# Reshaping a minibinder against a phosphoribosyltransferase

The target, a phosphoribosyltransferase or one domain of it: MKIRNYSWNDFDAAVMASQRPEGKSLYGLPRGGLIFAVALSHKYNLPLIDYPDSHTILIDDIADKGKNIYKARQQFGLLTAVVLVKRHSCRASNILFIEEVKTEDWIVFPWENKEKAQEDYRQYISRK

The starting design, an 83-residue minibinder: MSKEKKKELKELDKTFKQLEKVIERRFKRNPSYSPKDQKEMREFIKNLREALAEEIKEGERVDGFMSALKSFVKKASDSDSDN

The site combined a hydrophobic surface, including the target's Trp8, Leu34, Ile35, Val38 and Trp111, with charged residues such as Arg31 and Asp50. Binder helices 2 and 3 covered the hydrophobic part, while Arg26 on helix 1 formed a salt bridge to target Asp50.

All structures and outcomes here were computed, and none was measured in an assay. In each round, a script made two substitutions in the current lead, the best binder design up to that point, and the result was compared with that lead.

## The hydrophobic faces of helices 2 and 3

Round 1 tried Y33N and F44D, and the design was predicted to bind far more weakly. Binder Phe44, on helix 2, had rested against the target's Arg31, Gly32, Ile35 and Trp111, while the binder's loop residue Tyr33 only grazed target Asp50. The variant could not be placed reliably. Burying a charge where an aromatic ring had been was a likely cost, though the two substitutions were not tested apart.

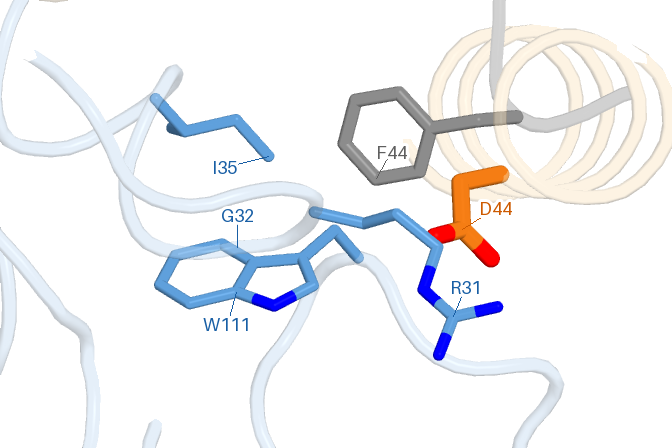
F44D beside target Arg31, Gly32, Ile35 and Trp111, with the old side chain gray, the new one orange and the target's residues blue. Only one of the repeated predictions is pictured each time, with dashes for its possible hydrogen bonds; the text follows the consensus of the predictions, so the two can differ.

Round 2 paired R61K with L69Y and was inferior by the score. Binder Arg61, in a loop, had no lasting contact, and Leu69 on helix 3 only brushed target Val38. Again no dependable binding arrangement emerged. A bulky tyrosine may have fitted poorly, but such sparse contacts explained little.

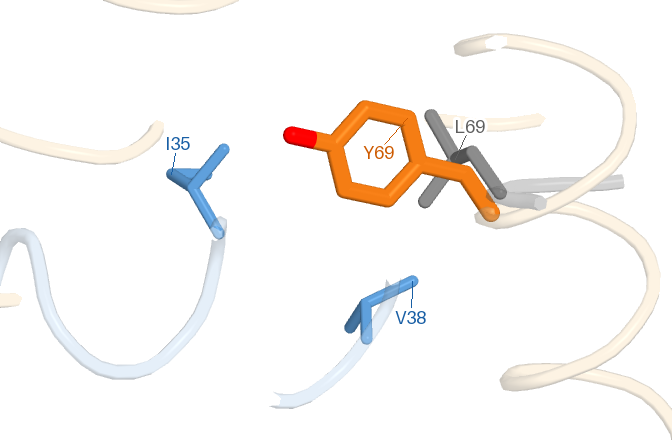
L69Y near target Ile35 and Val38.

With F72Y and A76D, round 3 was predicted to bind far more tightly and became the current lead. On helix 3, Tyr72 kept phenylalanine's packing against target Val38 and Leu48. Binder Asp76 replaced an alanine with no steady partner and sat near target Asp50, normally an unfavorable pairing of like charges.

Neither local change explained the gain. Elsewhere, binder Glu40 lost its salt bridge to target Arg31, but binder Arg26 and Asn30 gained hydrogen bonds to the target's Ile49 backbone and Tyr27, respectively, so the benefit may have been indirect.

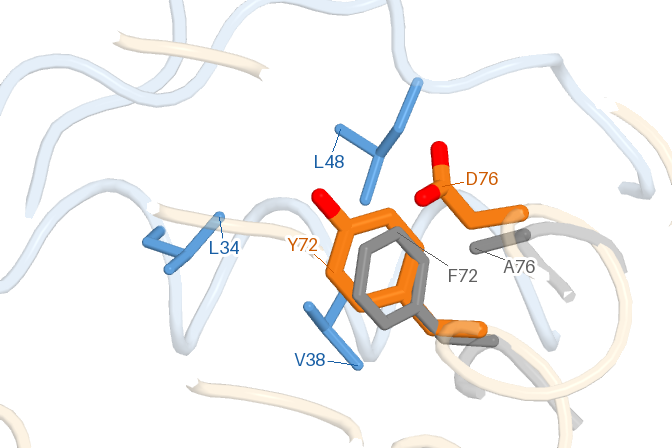
F72Y and A76D, with target Leu34, Val38 and Leu48.

Round 4 introduced L52Y and F65V, giving what was expected to be a much weaker binder. On helix 2, Tyr52 met target Trp8 as leucine had. On helix 3, Val65 kept target Trp8 and touched Phe11, but lost phenylalanine's contacts with target Ile35 and Val38. The binder shifted, perhaps because valine was too short to span that patch.

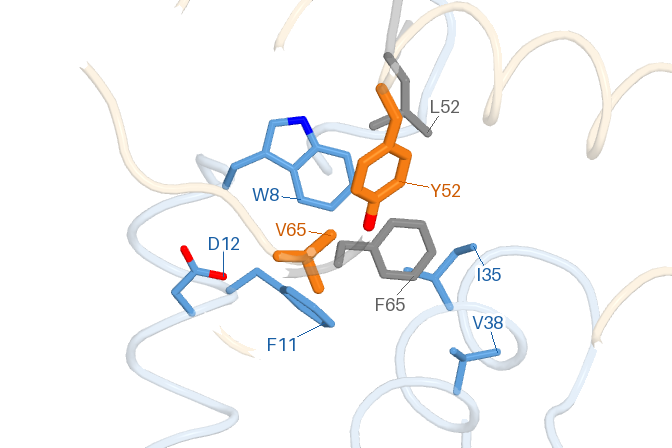
F65V and L52Y, with target Trp8, Phe11, Asp12, Ile35 and Val38.

## The polar patch around target Asp50

Round 5, R26Y with N30K, was far inferior by the score. Binder Tyr26 hydrogen-bonded to target Asp50 but gave up arginine's salt bridge there and its bond to the Ile49 backbone. In the following binder loop, Lys30 merely leaned on target Asp50, whereas asparagine had bonded to that residue's backbone and to target Tyr27. Moving the positive charge to another position apparently could not replace this network.

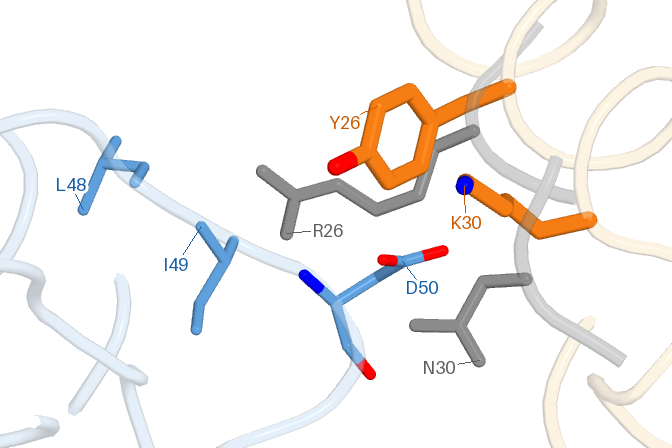
R26Y and N30K by target Leu48, Ile49 and Asp50, with the old binder laid onto the new pose.

R29Q and N30S followed in round 6, and predicted binding was much weaker. On helix 1, neutral Gln29 lost arginine's salt bridge to target Asp50. Binder Ser30 kept neither of asparagine's hydrogen bonds nor its packing on target Tyr51, plausibly for lack of reach.

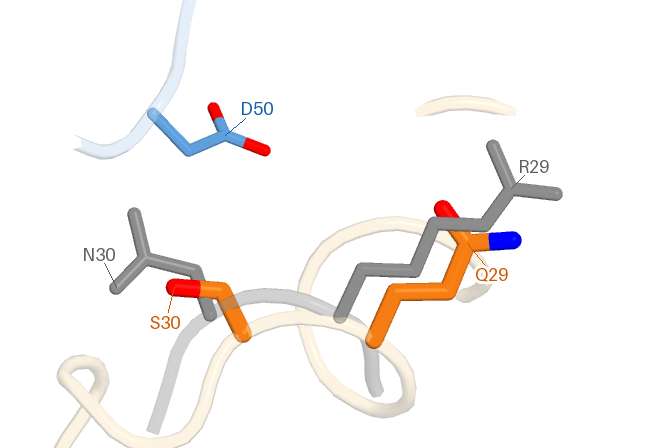
N30S and R29Q near target Asp50, with the old binder overlaid on the new pose.

## Around target Lys116 and Val38

Round 7 combined N47D and R61A, and the design was expected to be a stronger binder. On helix 2, Asn47 had hardly reached target Trp111, whereas Asp47 formed a salt bridge with target Lys116. Binder position 61 had no steady contact before or after. The new charge pair was the likelier explanation, though it was not isolated, and both substitutions entered the current lead.

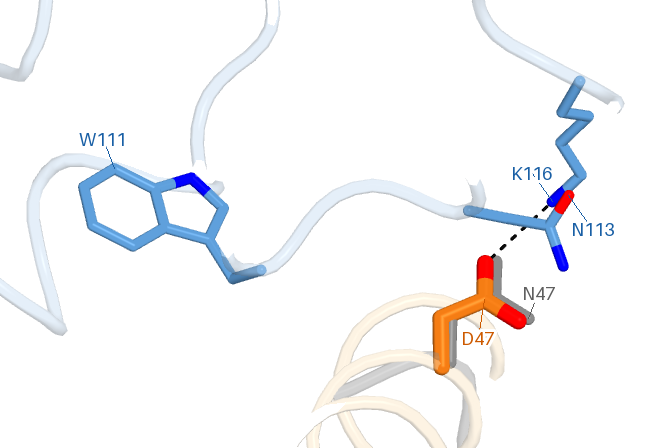
N47D with target Trp111, Asn113 and Lys116.

Round 8 made F65L and A68G on helix 3, and the variant was predicted to bind more weakly. Binder Leu65 retained target Trp8 and Ile35 but lost Val38. Binder Gly68 only skimmed target Val38 and His42, where alanine's methyl group had nestled. Both smaller residues probably left this surface less well covered.

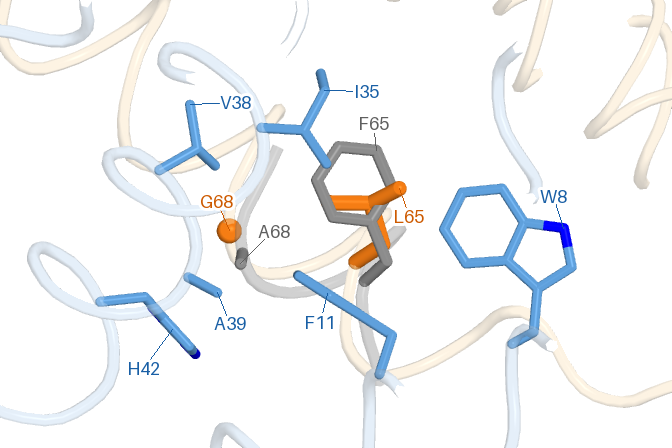
F65L and A68G, with target Trp8, Ile35, Val38 and His42.

D47V and Y72F made round 9 far inferior by the score. Binder Val47 touched target Asn113 but could not keep the salt bridge to Lys116. Binder Phe72 still lay against target Val38 and Leu48. The result agreed with rounds 3 and 7, without separating the value of the charge from that of the hydroxyl.

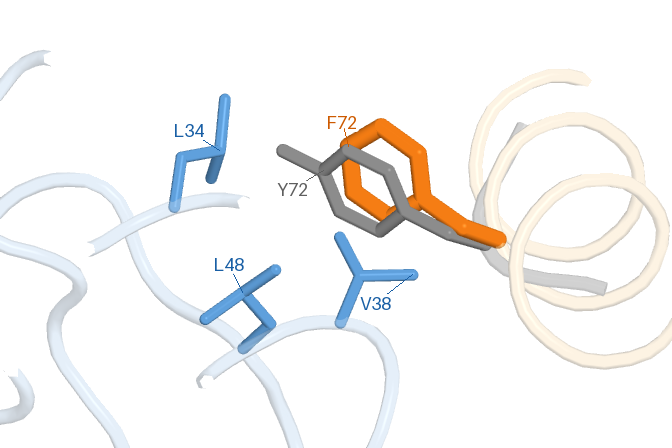
Y72F with target Leu34, Val38 and Leu48.

## From target Asp50 to His42

In round 10, R26W and D37W gave a design predicted to bind far more weakly. Binder Trp26 lay against target Leu34 and Asp50, but lost arginine's salt bridge and its hydrogen bonds to the target backbone at Gly28 and Ile49. On helix 2, Trp37 traded aspartate's faint contact with target Lys71 for packing on Pro30. Added bulk seemed a poor exchange for well-placed polar bonds.

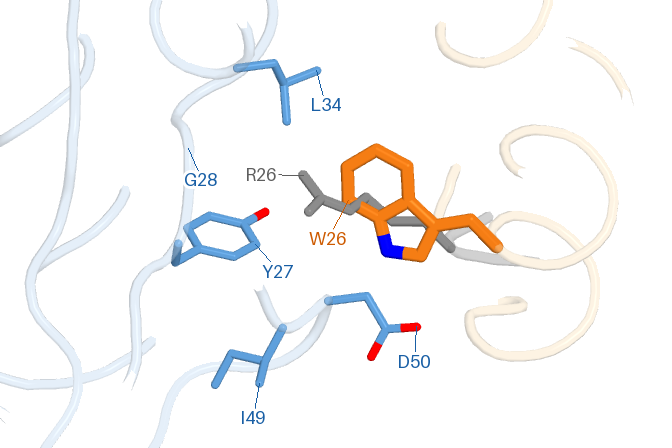
R26W with target Tyr27, Gly28, Leu34, Ile49 and Asp50.

Round 11 tested A68K and L69M, and a much weaker binder was expected. Binder Ala68 had sat against target Val38 and His42, with its neighbor Leu69 only just reaching Val38. The new complex was too uncertain to read, but a long, charged lysine may not have fitted alanine's space.

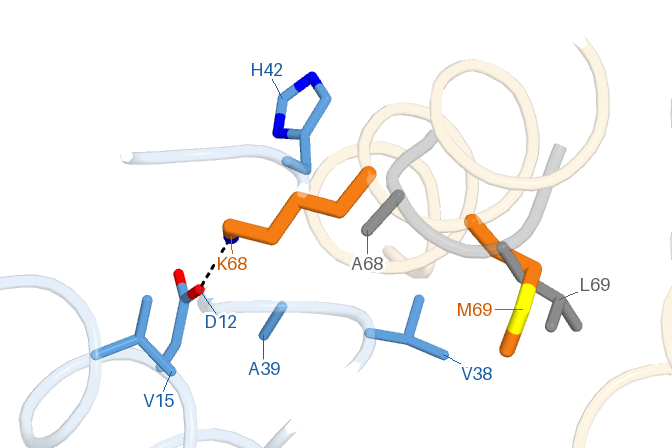
A68K and L69M, with target Asp12, Val15, Val38, Ala39 and His42.

Round 12 brought E55V and Y72E, which proved far inferior by the score. On helix 2, Val55 nearly lost the contact glutamate had made with target Trp8. Binder Glu72 hydrogen-bonded to target Ser41 and still touched target Leu48, but no longer covered Val38, a nonpolar residue probably better suited to a ring.

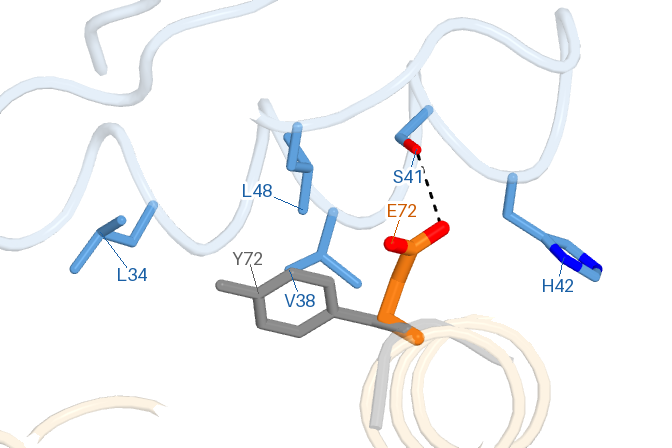
Y72E with target Leu34, Val38, Ser41, His42 and Leu48.

After R26M and N30D in round 13, predicted binding was far weaker. Neither new binder residue held a steady contact, so their bonds to target Tyr27, Gly28, Ile49 and Asp50 disappeared. Both new side chains lacked hydrogen-bond donors, and the aspartate may also have been repelled by target Asp50.

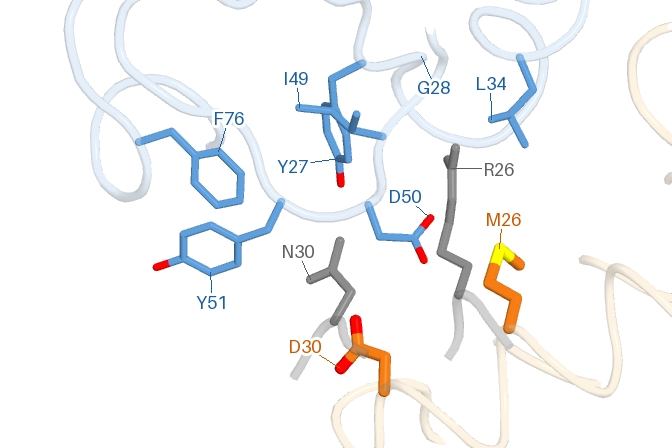
R26M and N30D, with target Tyr27, Gly28, Ile49, Asp50 and Tyr51.

Round 14, with L48T and A68L, was expected to yield a weaker binder. On helix 2, Thr48 kept target Trp8 and Ile35 but lost Trp111. Binder Leu68 met target Val15 instead of Val38 and His42. The whole binder moved, and its Arg26 lost the salt bridge to target Asp50, possibly because leucine needed more room than alanine.

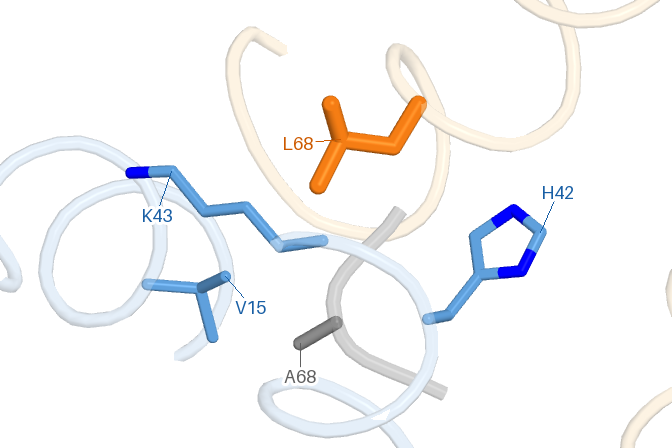
A68L near target Val15, His42 and Lys43, with the old binder superimposed on the new pose.

## The edges of the interface

Y33I and D37E left round 15 inferior by the score. Binder Glu37 turned aspartate's faint contact with target Lys71 into a salt bridge. However, binder Ile33 lost tyrosine's packing on target Pro30 and only grazed Tyr27, while binder Arg25 lost a salt bridge to target Asp50. Those losses may have outweighed the new charge pair.

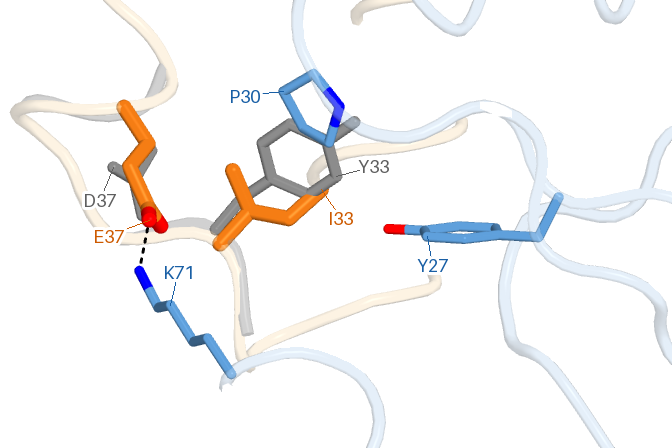
Y33I and D37E, with target Tyr27, Pro30 and Lys71.

Round 16 joined A51G with G64N, and the design was predicted to bind more tightly, becoming the current lead. On helix 2, Gly51 gave up alanine's contact with target Trp111. On helix 3, Asn64 lay against target Asp12 and hydrogen-bonded to it, where glycine had no steady partner. That bond plausibly outweighed the lost packing, although neither substitution was tried alone.

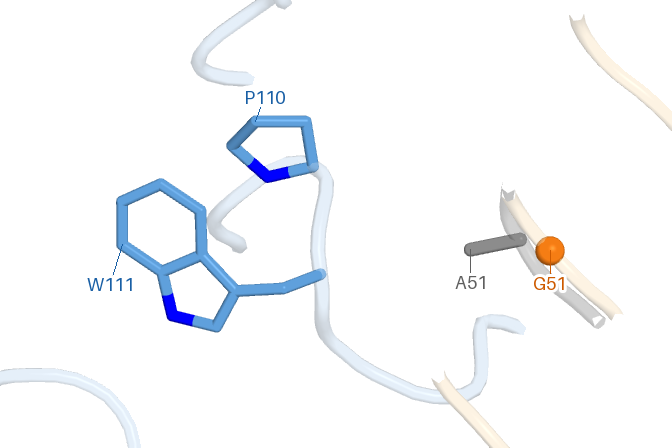
A51G beside target Pro110 and Trp111.

## The whole interface

The round 16 design was the best overall. It carried N47D, A51G, R61A, G64N, F72Y and A76D, and was predicted to bind far more tightly than the start, with a confidently modelled interface.

The final sequence: MSKEKKKELKELDKTFKQLEKVIERRFKRNPSYSPKDQKEMREFIKDLREGLAEEIKEGEAVDNFMSALKSYVKKDSDSDSDN

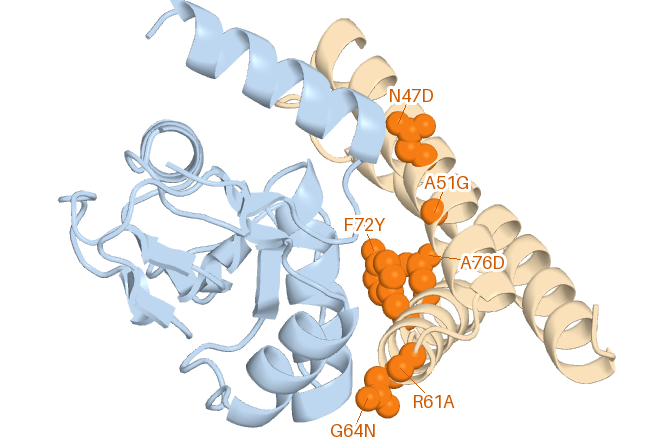
The final complex, with the target pale blue, the binder pale orange and side chains that differ from the start as orange spheres.

Because substitutions came in pairs, the preferences at single positions remained inferences. The predictions favored a hydrophobic center, with binder Phe44 and Leu48 on target Ile35 and Trp111, and binder Phe65 spanning target Trp8, Ile35 and Val38. Beside target Val38, they favored an aromatic ring at binder position 72, tyrosine in the best designs, and alanine at 68.

Around that center, they favored precise polar partners: binder Arg26, Arg29 and Asn30 for target Asp50 and its surroundings, binder Asp47 for target Lys116, and binder Asn64 for target Asp12. The changes to avoid, by these predictions, were shrinking or charging the central aromatics, resizing binder Ala68, and replacing the arginines and asparagine that met the target's Asp50 loop.